# A minibinder for the UPF0311 protein F6B40_14135

Our target was the UPF0311 protein F6B40_14135, from Actinomycetes.

Target sequence: MTTADHSLVVPALRLVSTVRVQVAEPMELGEGPDGRRRIVPILSGAATGELEGVVLPGGADFQVLRPDGVTELEARYAIETSDGTRIEIVNRGIRAGDPEDIAKLMAGQPVDPDRIYFRSVPALRAPAGEWEWVNRTLFVGRGIRRPDAVELTVFAVE

Starting binder: NEAEDALGAETLRELLAIADEEIAENAARIDALDSAGVKEFMGRLKAEAVAVFKRRGLSEEAVVEWGDEFYMELARRVHEMLYEMRQERARQ

Co-folded model of the target and the binder:
């Protein structure tokens, strides 16, 4: 334990999983009351680490592109673990950066992930059993948007 | 650098092709493993892939990065296969 643990307790983060979510072309919904809306279908993917398994089909990321250049994200999908347990994920977050970098990302062009702020608070829900603990845990995520995938690193707040 | 990136990518393609064959040949055996066994199977394949990346002269940093990429792609293939097999059993 460090001196910081006795005078200021900062919650620790524990890496639980790296999730790569394969996505389809966004479906553009146009300008709405809160900004430009689009739906990004989730096709497949995998998770590695403590939580390991497959990303199930049927999910989607519901996005709002705000006038200030920030993208609000809400992805809903499930992961089936190696033992067949299905964990639901509702991942809310934001993606922000310099306008030029965001424009490249929106055009499907590579962007240095360190230039993009992509952070989230995924909520995980599991049935009773080995994974039940996720129901009582807060998580944070770091995302990277690639042309055909989203890579999400999921950390438990301890 | 571009030359190292190209070598890494080419090597990865070769290794994943071999992994695809291993997965297909061992599908029933992999399906019978518990979660720890699946991780062990994938870990052994990753160790073999890392050895190949090293033998081809990639830097230490690149070997780690390409090894992690190999593991992620391997995991997708293995777990997609397991998911499909479970779905087939559920339909029967």
């Amino acid at each position: 334990m460090t001196t910081a643990d006795h005078s200021l307790v900062v919650p620790a983060l524990r890496l639980v999983s790296t999730v790569r979510v394969q996505v389809a072309e966004p479906m553009e919904l146009g300008e709405g009351p809160d900004g430009r809306r689009r739906i990004v279908p989730i096709l497949s993917g995998a998770a590695t680490g403590e939580l390991e398994g497959v990303v199930l089909p049927g999910g989607a990321d519901f996005q709002v592109l705000r006038p200030d250049g920030v993208t609000e994200l809400e992805a809903r999908y499930a992961i089936e673990t190696s033992d067949g347990t299905r964990i639901e994920i509702v991942n809310r977050g934001i993606r922000a950066g310099d306008p030029e970098d965001i424009a490249k990302l929106m055009a499907g062009q590579p962007v240095d992930p360190d230039r993009i702020y992509f952070r989230s608070v995924p909520a995980l829900r599991a049935p009773a059993g080995e994974w039940e603990w996720v129901n009582r845990t807060l998580f944070v995520g770091r995302g990277i948007r690639r042309p055909d995938a989203v890579e999400l690193t999921v950390f438990a707040v301890e | 650098n571009e030359a190292e990136d190209a070598l890494g990518a080419e090597t990865l393609r070769e290794l994943l092709a071999i992994a695809d064959e291993e997965i297909a040949e061992n599908a029933a055996r992999i399906d019978a493993l518990d979660s720890a066994g699946v991780k062990e199977f994938m870990g052994r394949l990753k160790a073999e892939a890392v050895a190949v990346f090293k033998r081809r002269g990639l830097s230490e940093e690149a070997v780690v990065e390409w090894g992690d990429e190999f593991y992620m792609e391997l995991a997708r293939r293995v777990h997609e296969m397991l998911y499909e097999m479970r779905q087939e059993r559920a339909r029967q």

Every structure and outcome here was predicted by computation, and none was measured.

## The second helix and its neighbour

The first variant changed binder lysine 39 to alanine, and predicted affinity decreased relative to the starting design. From the second helix, Lys39 had hydrogen-bonded to the backbone of target Gly49 and rested against target Glu52. Alanine only grazed Glu52, and binder Ser35 also lost its hydrogen bond to the backbone of target Asp83. A methyl group presumably lacked the reach and polarity to stand in for lysine. The starting design remained our incumbent, the best so far.

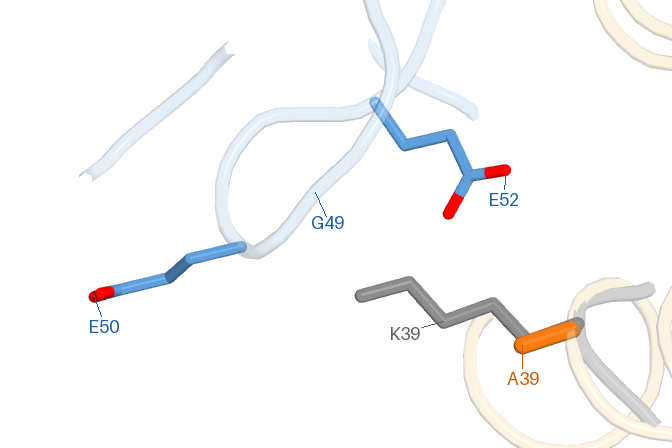
Binder lysine 39 to alanine, with the old side chain gray, the new one orange, and target Gly49, Glu50 and Glu52 blue. Throughout, dashed lines are the polar contacts of just the one model drawn; the text follows the consensus of the predictions, so the two can differ.

## Along the third helix

Glutamate 73 to tryptophan, together with histidine 79 to tyrosine, was predicted to make the binder far more potent at binding the target. Binder position 73 gave up a salt bridge to target Arg20 and found no lasting partner. Binder Tyr79 kept histidine's contacts with target Glu52, Gly53, Val54 and Ser82, and added a hydrogen bond to Glu52. Elsewhere, binder Ser35 gained a hydrogen bond to target Ser82, while binder Tyr71 and Arg76 settled against target Glu52 and Gln22, respectively. The tyrosine looked the likelier contributor, but neither substitution was tested alone. Both were carried forward.

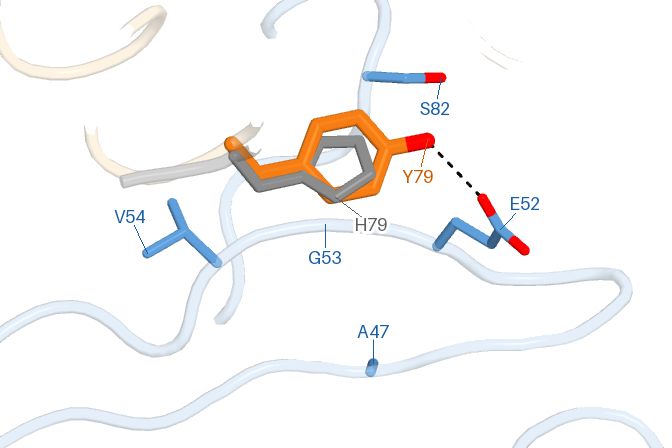
Binder histidine 79 to tyrosine, beside target Glu52, Gly53, Val54 and Ser82.

Glutamate 80 to glycine, applied to this new incumbent, yielded a tighter binder in the prediction. The binder's glutamate had leaned on target Val54, which glycine hardly reached, so the contacts did not explain the gain. Perhaps shedding a charge beside a hydrophobic residue helped. Gly80 stayed in the binder.

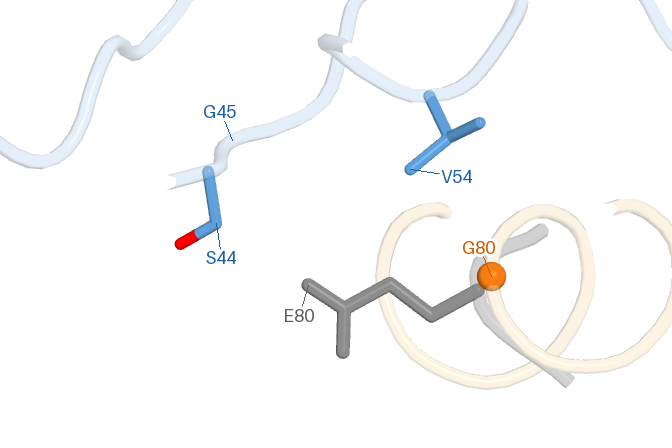
Binder glutamate 80 to glycine, with target Ser44, Gly45 and Val54.

Next came alanine 75 to arginine, arginine 86 to leucine and glutamine 87 to arginine, and the predicted call was greatly reduced binding. Binder Ala75 had sat just within reach of target Ala46, Ala47 and Thr48. Binder Arg86 had formed a salt bridge with target Glu80 and a hydrogen bond to the backbone of target Ser82, while binder Gln87 had hydrogen-bonded to the target's own Arg86. The variant could not be placed reliably on the target. Crowding, a lost salt bridge and charge repulsion were all plausible causes, and the incumbent stood.

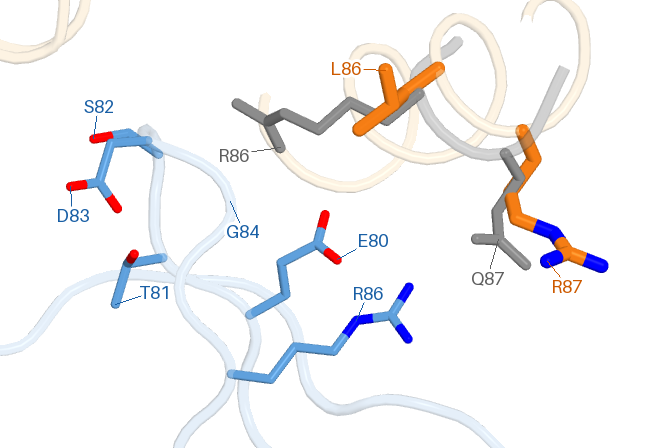
Binder arginine 86 to leucine and glutamine 87 to arginine, laid onto the earlier pose near target Glu80, Ser82 and Arg86.

## The second helix, away from the target

With valine 52 to methionine under evaluation, the resulting binder was predicted to be about as tight as the incumbent. Neither side chain held a contact with the target, which probably explained the indifference. Binder Tyr83 picked up a contact with target Pro57, but the methionine was not kept.

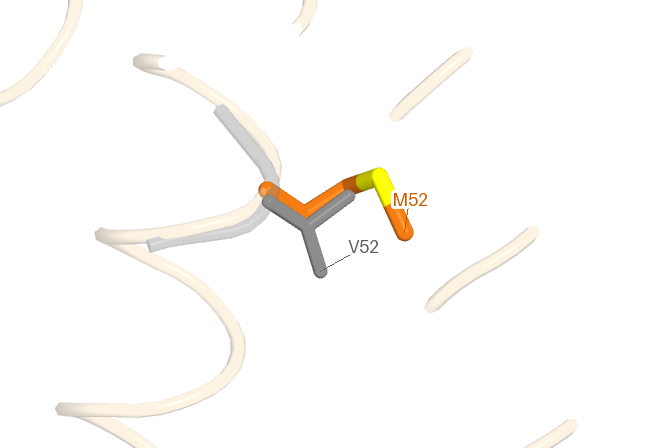
Binder valine 52 to methionine, with no target residue close enough to draw.

## Facing target Val54, Glu80 and Ser82

Another variant combined alanine 75 to isoleucine, glycine 80 to methionine and tyrosine 83 to glutamate, and predicted affinity fell far below the incumbent's. Binder Ile75 pressed against target Ala46, Thr48, Glu52 and Gly53, and binder Met80 reached target Val54. However, binder Tyr83 had covered target Val54, Leu56 and Glu80. Its replacement gave up the hydrophobic contacts and put a negative charge beside target Glu80, though it did pair with target Arg86. Binder Gln87 lost its hydrogen bond to that arginine. No single substitution could be blamed, but added contacts evidently did not guarantee a better design.

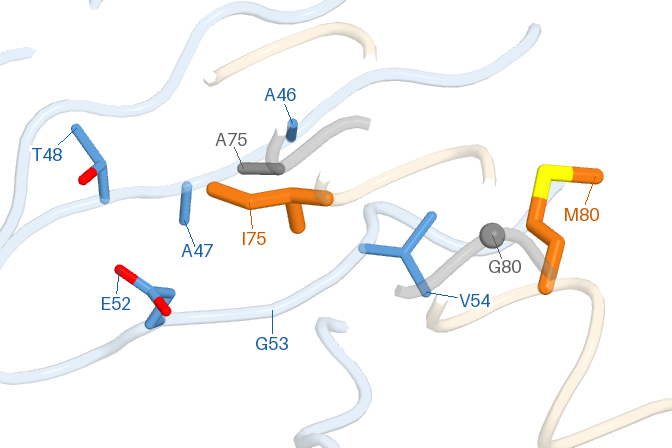
Binder alanine 75 to isoleucine and glycine 80 to methionine, facing target Ala46, Thr48, Glu52, Gly53 and Val54.

Serine 35 to glutamate was predicted to leave the binder far less potent than the incumbent. On the binder's second helix, Ser35 had hydrogen-bonded to target Ser82. Glutamate lost that bond and brought its carboxylate near target Asp83 and Glu130, making repulsion from this acidic patch the likely cost. Serine stayed.

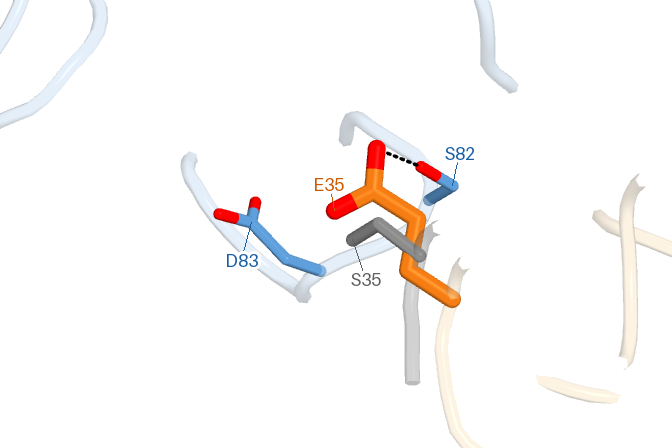
Binder serine 35 to glutamate, next to target Ser82 and Asp83.

## The target strands bearing Arg20 and Ser44

Alanine 28 to glutamate, tryptophan 73 to glutamine and arginine 76 to histidine together yielded a tighter modelled binder. Binder position 28, on the first helix, had no lasting target contact before or after, and binder Gln73 only brushed target Arg20. Binder His76 lay over target Gly45 and Ala46, as arginine had, and added a hydrogen bond to target Ser44. A compact polar ring may have suited this stretch of small residues, although its contribution was not isolated. All three substitutions entered the incumbent.

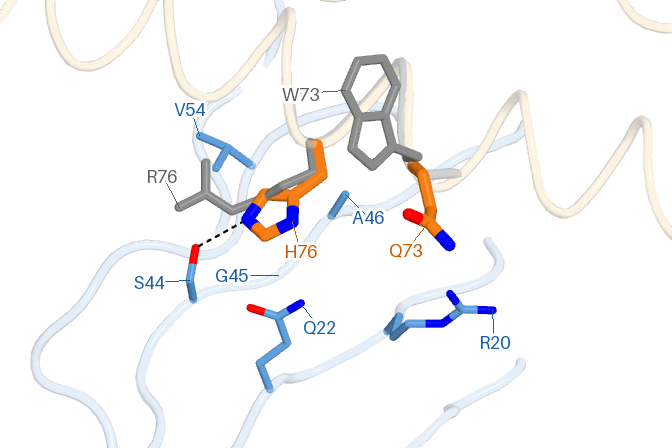
Binder arginine 76 to histidine and tryptophan 73 to glutamine, with target Arg20, Ser44, Gly45 and Ala46.

## The target loops bearing Glu52 and Ser82

We then came to serine 35 to threonine, tyrosine 71 to leucine and tyrosine 79 to glutamine, where the prediction was much weaker binding. Both binder tyrosines had lain against target Glu52 and hydrogen-bonded to it, while binder Ser35 had bonded to target Ser82. No dependable bound arrangement emerged for the variant. Losing two aromatic rings and their hydroxyls was a reasonable explanation, but the threonine could have contributed too.

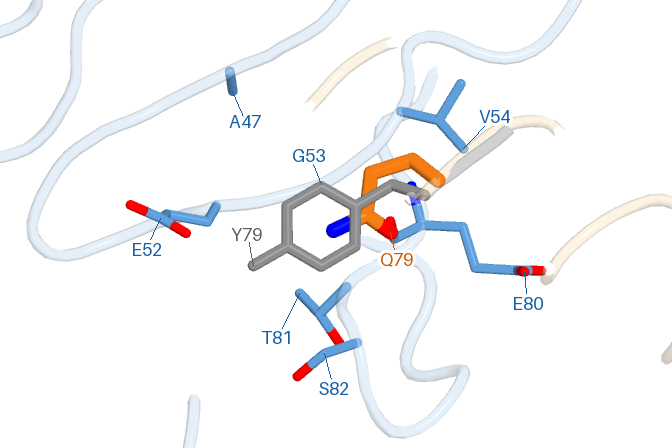
Binder tyrosine 79 to glutamine, laid onto the earlier pose beside target Glu52, Gly53, Val54 and Ser82.

The next substitutions evaluated were lysine 39 to histidine and tyrosine 71 to phenylalanine, and the result was a far looser predicted binder than the incumbent. The binder adopted a different pose. Where its Lys39 had engaged target Gly49 and Glu52, His39 met target Val54 and Ser82 and hydrogen-bonded to target Glu80. Binder Phe71 still touched target Thr48 and Glu52, but had no hydroxyl to bond with the latter. Together, the two lost hydrogen bonds may have helped hold the binder in register.

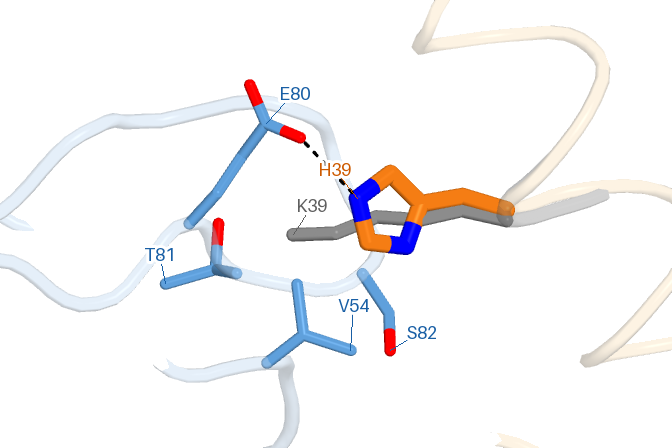
Binder lysine 39 to histidine, with the old binder laid onto the new pose near target Val54, Glu80, Thr81 and Ser82.

In the variant changing serine 35 to lysine, predicted affinity roughly matched the incumbent's. The binder traded its hydrogen bond to target Ser82 for a salt bridge with target Glu130. Recall the glutamate at this position: both replacements were longer than serine, but only the negative one was penalized, suggesting that charge mattered more than size. Serine was retained.

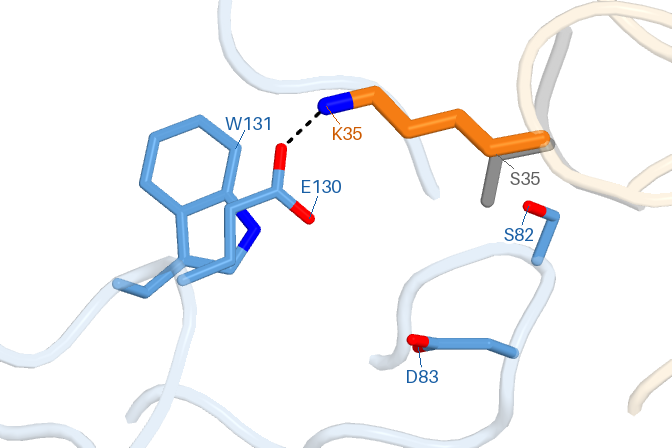
Binder serine 35 to lysine, among target Ser82, Asp83, Glu130 and Trp131.

Lysine 39 to tyrosine, methionine 42 to arginine and glutamine 73 to glutamate were predicted to render the binder less potent than the incumbent. Two glancing contacts became salt bridges, joining binder Arg42 to target Glu52 and binder Glu73 to target Arg20. Yet binder Tyr39 lacked lysine's bond to target Gly49, and binder Tyr71 lost both its packing and its hydrogen bond with target Glu52. The new charge pairs apparently did not repay those losses.

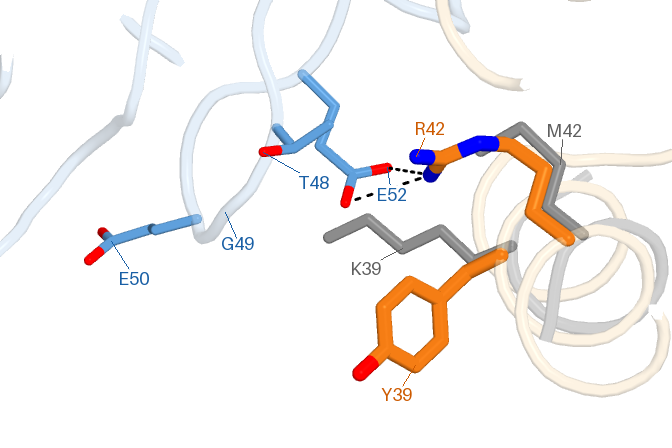
Binder lysine 39 to tyrosine and methionine 42 to arginine, near target Thr48, Gly49, Glu50 and Glu52.

## The edges of the interface and beyond

Glycine 67 to alanine, glutamine 73 to glutamate and glutamine 87 to glutamate yielded a binder computed to be about equivalent to the incumbent. Binder position 67 stayed out of steady contact. Binder Glu73 paired with target Arg20, and binder Glu87 turned a hydrogen bond with target Arg86 into a salt bridge. Exposed charge pairs compete with water, which may be why these brought no evident gain. None of the three was kept.

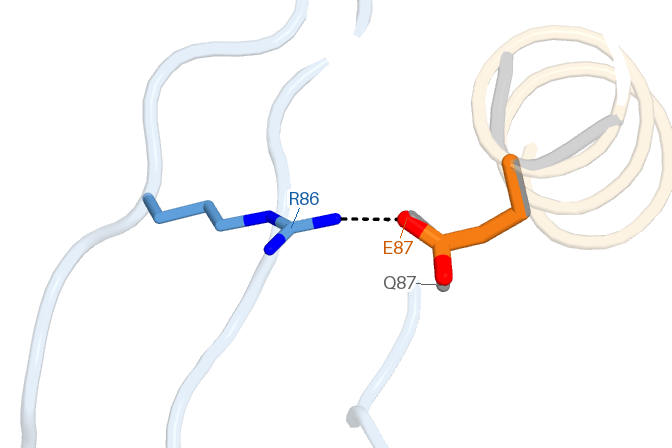
Binder glutamine 87 to glutamate, opposite target Arg86.

For glycine 8 to alanine, aspartate 34 to proline and valine 52 to glutamate, the predicted call was essentially unchanged binding. These binder positions lay in the first helix, a loop and the second helix, respectively. None engaged the target consistently before or after, and the incumbent stayed as it was.

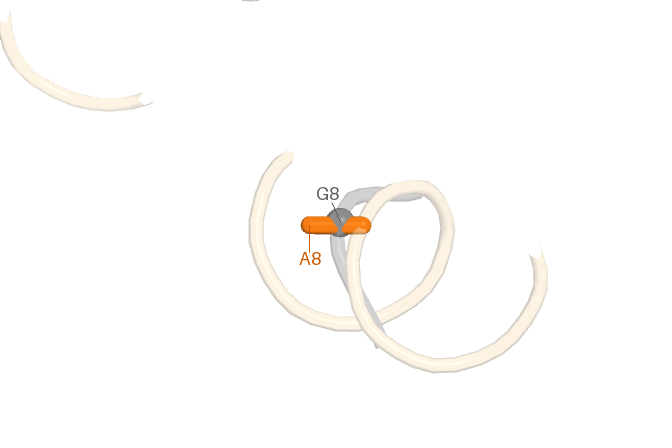
Binder glycine 8 to alanine, with no target residue near enough to show.

## Around target Ala46, Thr48 and Gly49

When alanine 75 to leucine was evaluated alone, the resulting binder was predicted to be looser than the incumbent. Alanine had only skimmed target Ala46 through Thr48, whereas leucine pressed onto target Glu52 and Gly53. Meanwhile, binder Lys39 lost its hold on target Gly49 and Glu52, and binder His76 lost its bond to target Ser44. The likely lesson was that a small residue here let the surrounding side chains reach their partners.

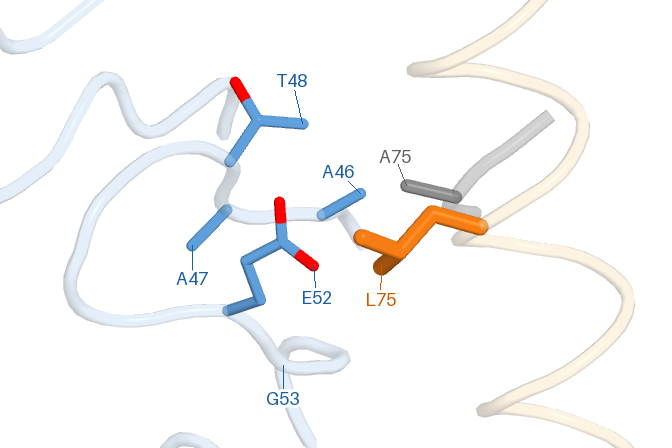
Binder alanine 75 to leucine, against target Ala46, Ala47, Thr48, Glu52 and Gly53.

A variant carried glutamate 69 to tryptophan, methionine 72 to valine and glutamine 73 to glutamate, and computed affinity dropped sharply relative to the incumbent. Binder Met72 had stretched across target Thr18, Arg20, Ala46 and Thr48, but valine reached only Arg20. Binder Trp69 rested on that arginine in place of the former salt bridge, and binder Glu73 found no stable partner this time. Both the lost coverage and the lost charge pair could have mattered.

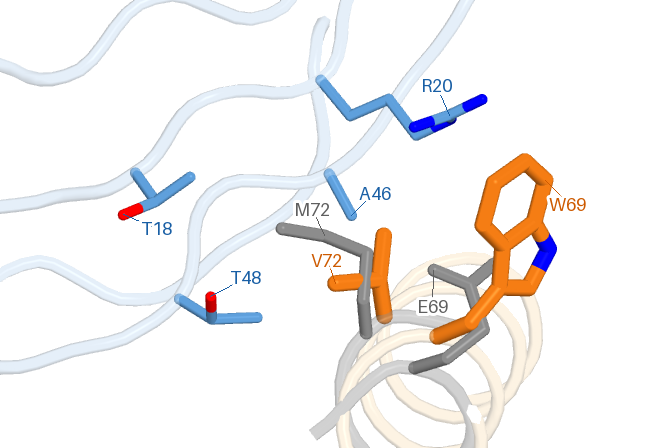
Binder methionine 72 to valine and glutamate 69 to tryptophan, over target Thr18, Arg20, Ala46 and Thr48.

Lysine 39 to leucine and alanine 75 to isoleucine, applied together, yielded a much looser binder in the prediction. Its placement was too uncertain for us to read new contacts. The pair removed the binder amine that had bonded to target Gly49 and added bulk where alanine had just cleared the target strand, both kinds of change that had fared poorly before.

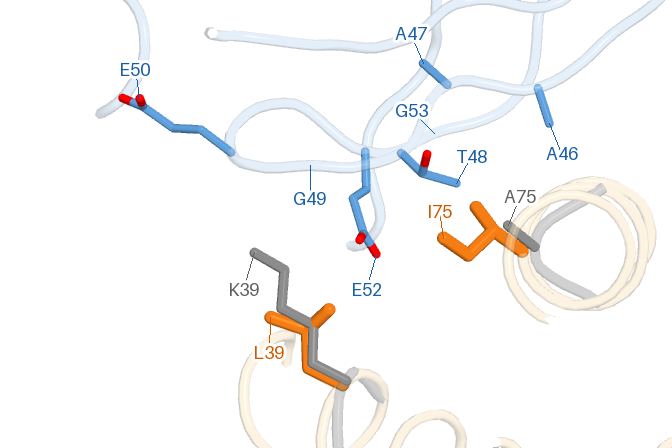
Binder lysine 39 to leucine and alanine 75 to isoleucine, laid onto the earlier pose by target Ala46, Thr48, Gly49 and Glu52.

For lysine 39 to phenylalanine on its own, the predicted call was greatly reduced binding. Again, no trustworthy pose emerged. A phenyl ring could neither donate a hydrogen bond to target Gly49 nor complement the charge of target Glu52. Since every variant replacing binder Lys39 had lost ground, this loop seemed to favor lysine's long, flexible chain and charged tip.

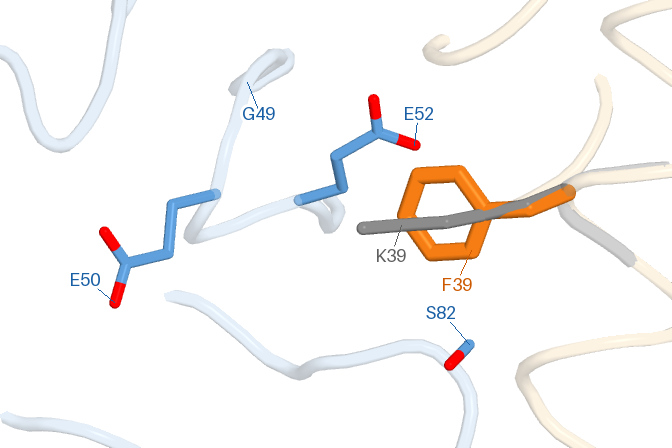
Binder lysine 39 to phenylalanine, laid onto the earlier pose near target Gly49, Glu50, Glu52 and Ser82.

## The whole interface

The best design overall was the incumbent, predicted to bind far better than the start. Its net substitutions were alanine 28 to glutamate, glutamate 73 to glutamine, arginine 76 to histidine, histidine 79 to tyrosine and glutamate 80 to glycine, and its interface was modelled with confidence.

Final binder: NEAEDALGAETLRELLAIADEEIAENAERIDALDSAGVKEFMGRLKAEAVAVFKRRGLSEEAVVEWGDEFYMQLAHRVYGMLYEMRQERARQ

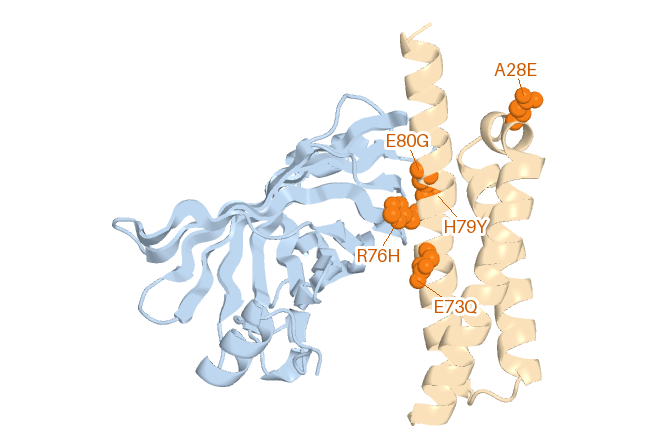
The final complex, with the target pale blue, the binder pale orange and side chains that differ from the start as orange spheres.

So what did this target want? Around target Gly49 and Glu52, the predictions favored side chains that both packed and donated hydrogen bonds: binder Lys39, Tyr71 and Tyr79. Across the target strands, they favored a binder with a long, flexible Met72, a small Ala75, a polar His76 and glycine over glutamate at 80, with aromatic Tyr83 covering target Val54 and Leu56. At the edges, binder Glu69 and Arg86 complemented target Arg20 and Glu80, respectively. Of these preferences, only those at binder positions 39, 75 and 80 rested on single substitutions.

The predictions disfavored replacing binder Lys39, enlarging binder Ala75, or bringing negative charge toward the target's acidic residues, clearly from binder position 35 and possibly from 83. Variants adding salt bridges showed no predicted gain, and neither did those changed only away from the interface. The favored designs kept the hydrogen bonds around target Glu52 intact.